Tuning a nanobody against a Rieske protein

The target, a Rieske (2Fe-2S) protein from Actinomycetes: MTVGAARLVQVAALADVPLGWVLKVRVGSRELAVAHNEDGIYVMDNSCTHAGGPVGDTRLKEGCFVECPWHNSVFDVRTGAVVRGPARKELKAYDVTVQDGKIFVSLPD

The starting binder, a nanobody of 117 residues: EVQLVESGGGLVQPGGSLRLSCVGSGRNLVDYAMGWYRQAPGQEPEFLARIYGEGYPRYADSVKGRFTISRDLAKSTVYLQMDYLKPEDTAVYYCNAREYNSKAEAWGQGTQVTVSS

The two are predicted to dock like this:
């Protein structure tokens, strides 16, 4: 699916991301985290904004939070917002489309 | 566009069981979180259950332990097993398909469930 100058890029299969899970994926040079909660599928950068720790390949806490294993920063997967430091900057969140059992993000060309 | 058709409703005595079915067509149900709602006359629709992905269910407190949602993606069908039925379960039961993230929804026409002696 193509929308204007942006492109939809497949980042994961829906079957690979159970409810309550955050999957780490690599798309080109990007490392992304794909979260599945009761409200939907959310995709954000995998690298914690504090020191670069990986937030993916973890289970969601309280259905909506992801915790970096290095220094225990916590982010809301729905927006990328910081819930608990030491991180002070939100994770970049991406626009998500789910189609034919596949998860896509909209990326600039 | 997804089209949904419910079946399996009917008259049952208190304490009995029914299994509702919802068959989808037009679109692949894999892309939807599938749910069941019910509505009695003069009331707002009540959420009962939803199933995510391959089989990750959630339930309203009012039916937890008595109702079980499941799906068969190969048959494009979602089920609601209802056990220990009570008169207050009497309602029209609707199947619902909700797209991930867009929140667009489709509804079936409903199937009547009546729990009475």
């Amino acid at each position: 699916m193509t929308v204007g100058a942006a492109r939809l890029v497949q980042v994961a299969a829906l079957a690979d991301v159970p409810l309550g899970w955050v999957l780490k994926v690599r798309v080109g040079s990007r490392e992304l985290a794909v979260a599945h909660n009761e409200d939907g599928i959310y995709v954000m950068d995998n690298s914690c904004t504090h020191a670069g720790g990986p937030v993916g390949d973890t289970r969601l806490k309280e259905g909506c939070f992801v915790e970096c294993p290095w220094h225990n920063s916590v982010f809301d997967v729905r927006t990328g917002a910081v819930v608990r430091g030491p991180a002070r900057k939100e994770l970049k969140a991406y626009d998500v489309t789910v189609q034919d059992g596949k998860i896509f993000v909209s990326l600039p060309d | 566009e997804v089209q949904l058709v419910e079946s399996g409703g009917g008259l049952v005595q208190p304490g009995g069981s029914l299994r509702l079915s919802c068959v989808g067509s037009g679109r692949n149900l894999v892309d939807y979180a599938m749910g069941w709602y019910r509505q009695a006359p003069g009331q707002e629709p009540e959420f009962l259950a939803r199933i995510y992905g391959e089989g990750y269910p959630r339930y309203a407190d009012s039916v937890k332990g008595r109702f079980t949602i499941s799906r068969d993606l190969a048959k494009s069908t979602v089920y609601l097993q209802m056990d220990y039925l009570k008169p207050e379960d009497t309602a029209v039961y609707y199947c619902n398909a909700r797209e991930y993230n867009s929140k667009a929804e489709a509804w079936g026409q409903g199937t009547q469930v009546t729990v009475s002696s």

The site is mostly loop and strand. On the target it takes in a largely hydrophobic stretch from Leu14 to Leu19, a segment from His36 to Ile41 that includes the acidic Glu38, and a run from Val96 to Gly101 that includes Asp100. Residues are numbered sequentially along each chain, not by an antibody scheme.

All three of the nanobody's binding loops take part at the start. In CDR1, Val30 and Asp31 lie against the target loop around Asp100. In CDR2, Tyr52 and Tyr56 cover target Leu19 and its surroundings, while Arg58 forms a salt bridge with target Glu38. In CDR3, Tyr100 rests on target Leu14, Ile41 and Val98, and Arg98, Asn101 and Lys103 hydrogen-bond to the target's backbone.

Every structure and every change in binding described here is a computed prediction, not a measurement. Each design adds mutations to the current lead, the best design up to that point, and is compared with it.

Design 1. R58Y/N101S is predicted to bind worse than the starting nanobody. In CDR2, Arg58 pairs with target Glu38, and in CDR3, Asn101 hydrogen-bonds to the backbone of target Ile41. Tyrosine has no positive charge to offer, and serine may be too short to reach the same backbone. The mutant cannot be placed reliably on the target, so its contacts are unknown, and either mutation could be responsible.

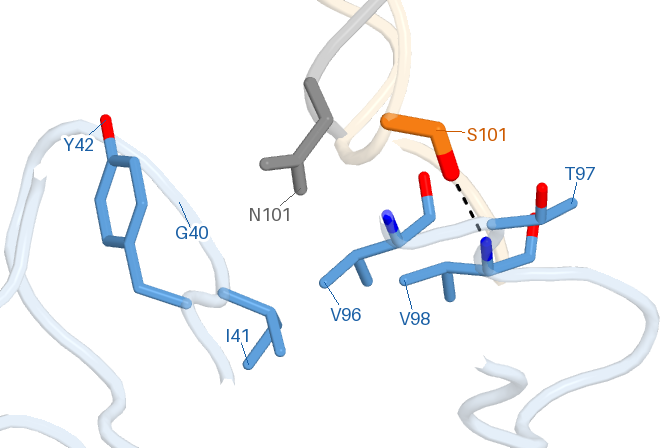
N101S beside target Gly40, Ile41 and Val98, with the old side chain in gray, the new one in orange and target residues in blue. Each close-up shows one of several predicted models, with close polar atoms joined by dashes; a bond that most other predictions lack is treated as absent in the text.

Design 2. With G53R/Y56N, both in CDR2, the modelled interaction gets weaker. The binder's Gly53 only grazes target His36, while Tyr56 lays its ring on target Pro18 and Leu19. Arginine adds bulk and charge where there was no side chain, and asparagine offers a small polar group to a greasy surface. Both are plausible costs, but no dependable binding arrangement emerges, and the pair does not separate them.

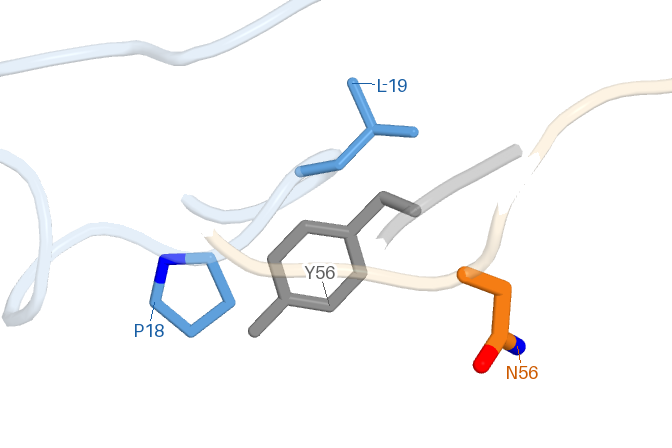
Y56N next to target Pro18 and Leu19.

Design 3. D31L, in CDR1, gives a predicted loss. The binder's Asp31 touches target Gln99 and Asp100 and hydrogen-bonds to the backbone of Asp100 and Gly101. It also brings two negative charges close together, a clash that leucine would remove. Leucine's side chain cannot form hydrogen bonds, however, and the mutant's position on the target becomes uncertain. The polar fit to this loop seems to matter more than the repulsion.

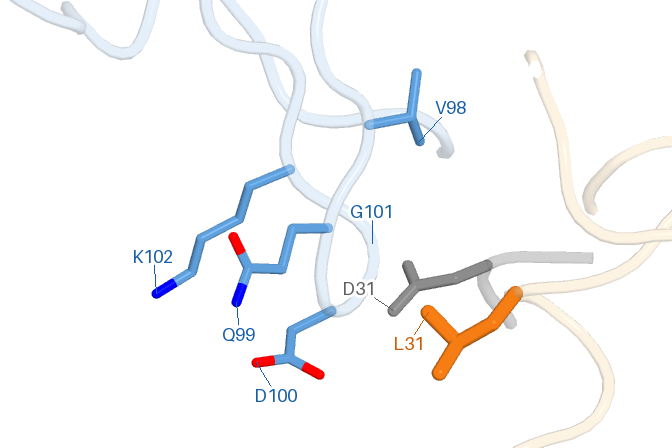
D31L beside target Gln99, Asp100 and Gly101.

Design 4. Y56L is computed to be unfavorable. This time the binder's Tyr56 changes alone, and its replacement is hydrophobic, which might seem to suit target Pro18 and Leu19. Yet the model no longer settles on a trustworthy complex. A likely reading is that greasiness is not enough: a flat aromatic ring can lie across a proline and its neighbor in a way that a shorter, branched side chain cannot.

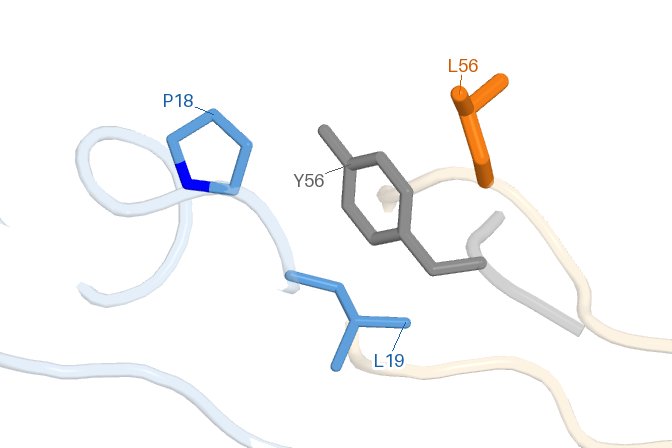
Y56L with target Pro18 and Leu19.

Design 5. K103R, in CDR3, leaves predicted binding about the same. The binder's Lys103 hydrogen-bonds to the backbone of target Asp39, whereas arginine keeps no lasting contact. Elsewhere, the binder's Tyr100 picks up a contact with target His36. The lysine's bond may be worth little, or the two changes may cancel. The mutation is not kept.

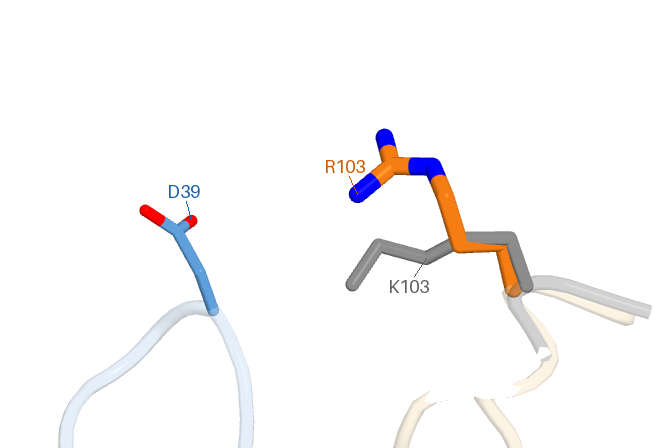
K103R near target Asp39.

Design 6. For Y56K, the predicted effect is negative. Lysine replaces the binder's ring over target Pro18 and Leu19 with a flexible chain and a charged tip, which neither residue can pair with. Its placement is too doubtful to give new contacts, but the result fits a preference for a broad aromatic surface here. The starting nanobody remains the current lead.

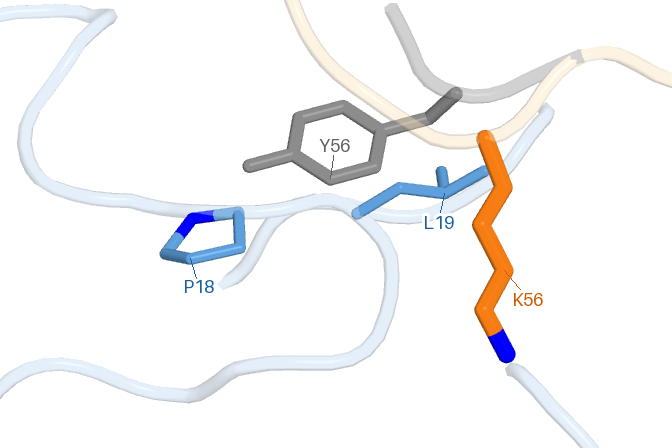
Y56K, laid onto the earlier design's pose, beside target Pro18 and Leu19.

Design 7. R58K is predicted to bind better. Like the arginine it replaces, the binder's Lys58 lies against target Glu38 and forms a salt bridge with it. The contacts are the same, so they do not explain the gain, though lysine's more compact charged group may fit the spot more easily. R58K is carried forward in the new lead.

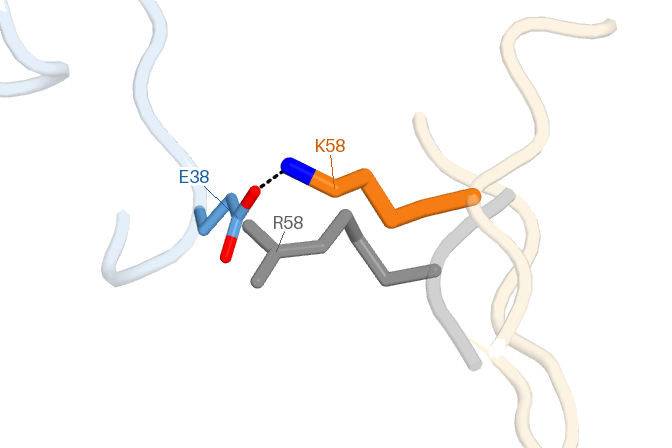
R58K next to target Glu38.

Design 8. Y52R/Y100I brings a large predicted loss. In the current lead, Tyr52 of CDR2 touches target Leu19 and Glu38 and hydrogen-bonds to the Glu38 backbone. Tyr100 of CDR3 spans target Leu14, His36, Gly40 and Val98. Arginine probably covers Leu19 poorly, and isoleucine lacks tyrosine's reach. With both rings gone there is no credible model of the complex, and the loss cannot be divided between them.

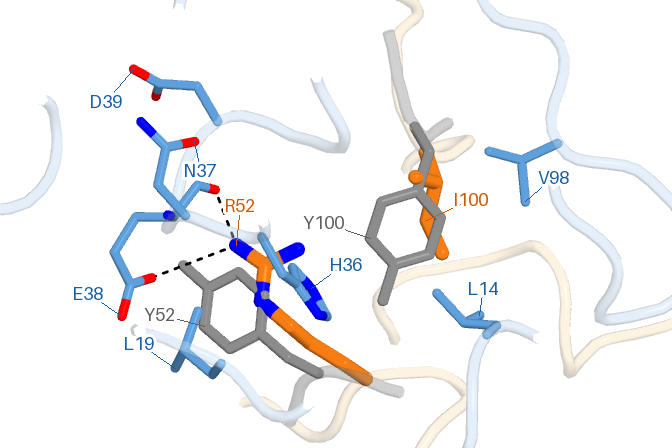
Y52R/Y100I among target Leu14, Leu19, His36, Glu38 and Val98.

Design 9. The modelled interaction gets much weaker with G53R/K58G. The binder's Gly53 sits just within reach of target Leu14 and His36, where an arginine may be crowded, and glycine at 58 gives up the salt bridge to target Glu38. The mutant finds no well-defined place on the target. Both designs containing G53R are predicted losses, but each also removes a contacting side chain, so the arginine's own effect stays unknown.

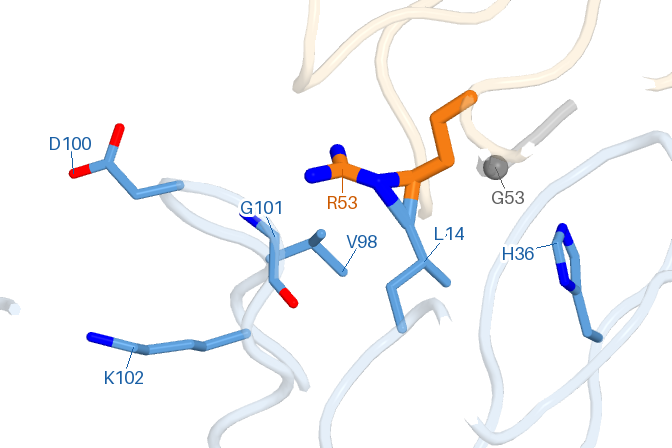
G53R near target Leu14, His36 and Val98.

Design 10. E99L, in CDR3, is computed to be favorable. Neither glutamate nor leucine at this binder position makes a steady contact with the target. The differences appear elsewhere: the binder's Asp31 now reaches target Val98, and its Tyr100 hydrogen-bonds to target His36. The effect is probably indirect, perhaps through the shape of CDR3 or the removal of a negative charge from a binder facing an acidic site. E99L joins R58K in the current lead.

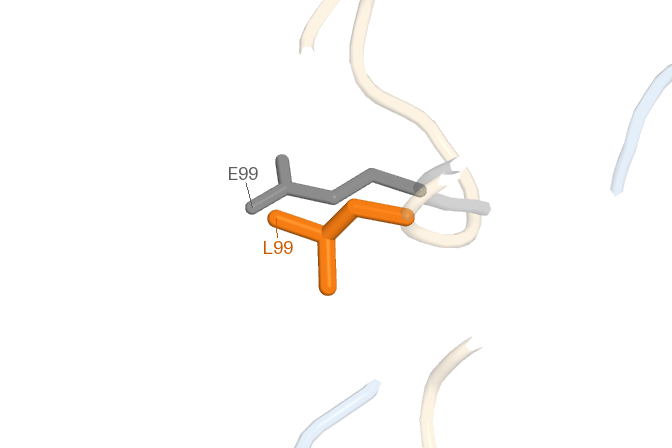
E99L, with no target residue close enough to be drawn.

Design 11. Y52K is predicted to bind far worse. The binder's Tyr52 now rests against target Leu19 and Glu38 without its earlier backbone hydrogen bond. Lysine could in principle pair with Glu38, but no reliable complex results. This single mutation shows that position 52 is sensitive by itself. Together with design 8, it suggests that a positive charge is no substitute for the ring, even next to an acidic residue.

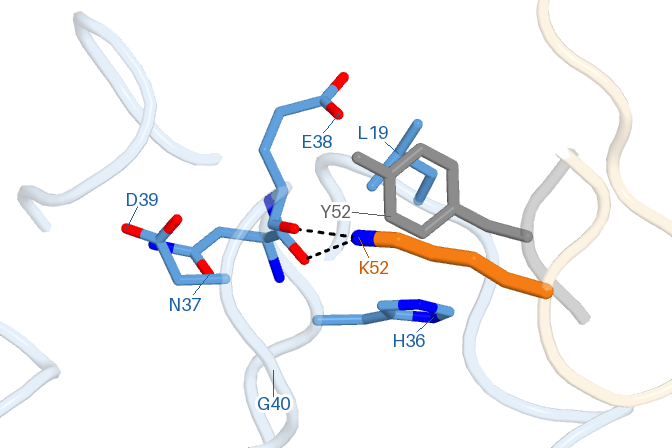
Y52K beside target Leu19, His36 and Glu38.

Design 12. The predicted effect of D31N is strongly negative. The binder's Asp31 touches target Val98, Gln99 and Asp100 and hydrogen-bonds to the backbone of Asp100 and Gly101. Asparagine keeps nearly the same shape and removes the like-charge pairing, yet the model loses its confidence in how the proteins meet. One possibility is that a charged carboxylate accepts hydrogen bonds from backbone NH groups better than a neutral amide does.

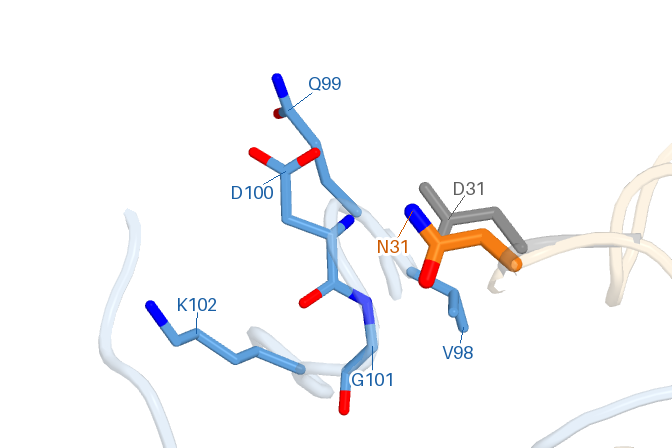
D31N, laid onto the earlier design's pose, with target Val98, Gln99, Asp100 and Gly101.

Design 13. A33S/E54V gives a predicted gain. Position 33, in CDR1, has no persistent target contact as either alanine or serine. At position 54, in CDR2, valine touches target Ala15 just as glutamate did, and the binder's Lys58 gains a contact with target Leu19. A hydrophobic valine is a natural partner for alanine's methyl group, and the swap sheds another negative charge. Still, neither mutation is tested alone, so the credit belongs to the pair. Both enter the current lead.

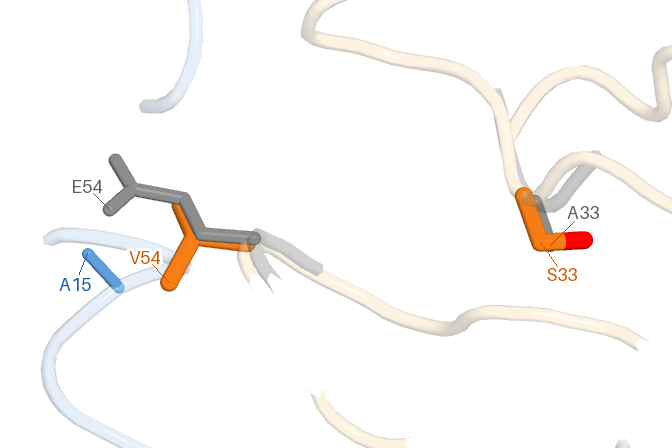
E54V/A33S, with target Ala15.

Design 14. With Y56W/S102T, the modelled interaction gets stronger. Where the binder's Tyr56 covered target Pro18 and Leu19, tryptophan also reaches Ala15, Val17 and His36. Position 102, in CDR3, has no steady contact before or after, and Lys58 gives up its contact with target Leu19. The larger ring is the likelier source of the gain and fits the losses seen with non-aromatic residues at 56, though a contribution from threonine cannot be excluded. Both mutations are carried forward.

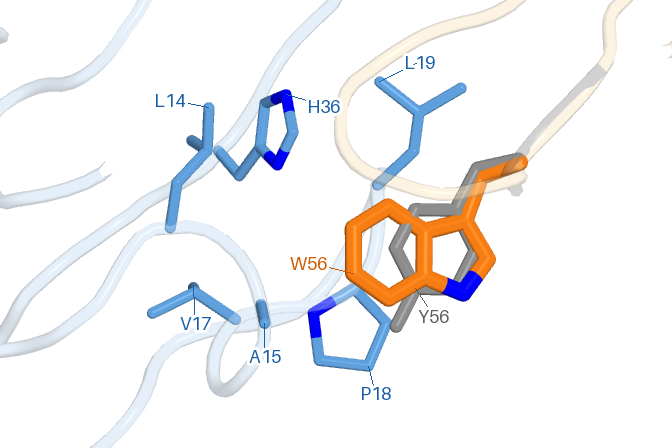
Y56W among target Ala15, Val17, Pro18, Leu19 and His36.

Design 15. D31N, now made on this newer lead, is predicted to bind worse. Here the new contacts can be read. The binder's Asn31 keeps the hydrogen bonds to the backbone of target Asp100 and Gly101 and still touches Val98 and Gln99. It escapes the charge repulsion but no longer nestles against Asp100. The loss is smaller than in design 12 and points the same way, perhaps because the same bonds are weaker with a neutral partner.

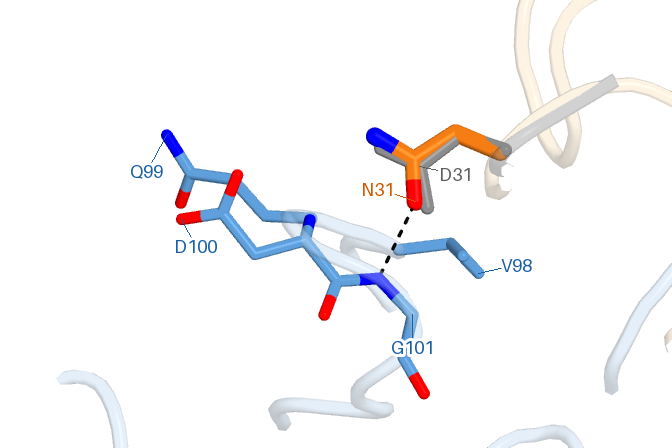
D31N beside target Val98, Gln99, Asp100 and Gly101.

Design 16. K58Y comes out as a predicted loss. The binder's Lys58 lies against target Glu38 and forms a salt bridge with it, while tyrosine loses both interactions and only brushes target Leu19. This isolates a position that designs 1 and 9 changed alongside others. All three fit the idea that 58 needs a positive charge facing Glu38.

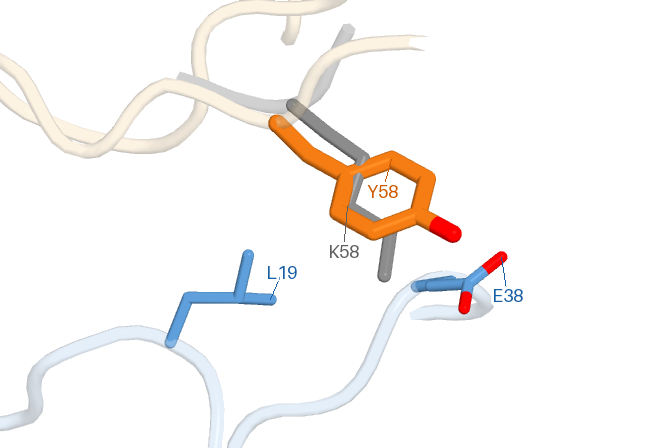
K58Y with target Leu19 and Glu38.

The best design overall is design 14, which carries A33S/E54V/Y56W/R58K/E99L/S102T. It is predicted to bind far better than the starting nanobody, and its interface is modelled with confidence.

Its sequence: EVQLVESGGGLVQPGGSLRLSCVGSGRNLVDYSMGWYRQAPGQEPEFLARIYGVGWPKYADSVKGRFTISRDLAKSTVYLQMDYLKPEDTAVYYCNARLYNTKAEAWGQGTQVTVSS

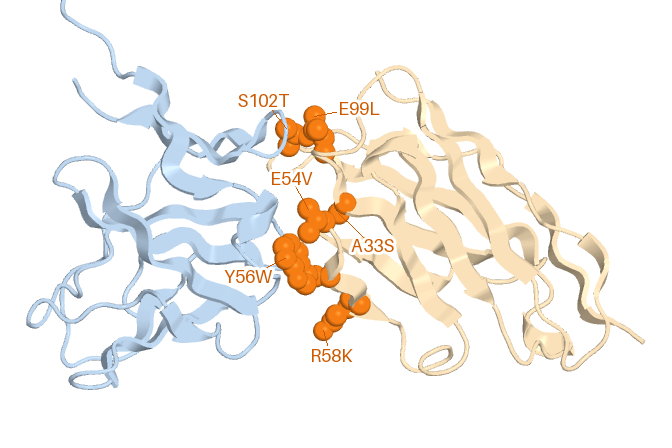
The whole final complex, with the target in pale blue, the binder in pale orange and the side chains that differ from the start as orange spheres.

So what does this target want from a binder? The predictions favor aromatic rings over its hydrophobic patches. Binder position 56 does best as tryptophan, spread across target Ala15, Val17, Pro18, Leu19 and His36, and position 52 as tyrosine against Leu19 and Glu38. The binder's Tyr100 covers target Leu14, His36, Gly40, Ile41 and Val98 and hydrogen-bonds to His36, with Asn101 bonding to the Ile41 backbone beside it. Both look worth keeping, although neither is changed alone.

Among the polar contacts, the predictions favor a positive charge at binder position 58 for target Glu38, with lysine ahead of arginine. They also favor aspartate at 31 for the backbone of target Asp100 and Gly101, despite the nearby like charge. Hydrophobic residues in place of the binder's glutamates accompany predicted gains, alone at 99 and as part of a pair at 54.

The changes to avoid, on these predictions, are trading the rings at 52 and 56 for aliphatic or charged side chains, removing the charge at 58, and neutralizing Asp31 to relieve an apparent clash.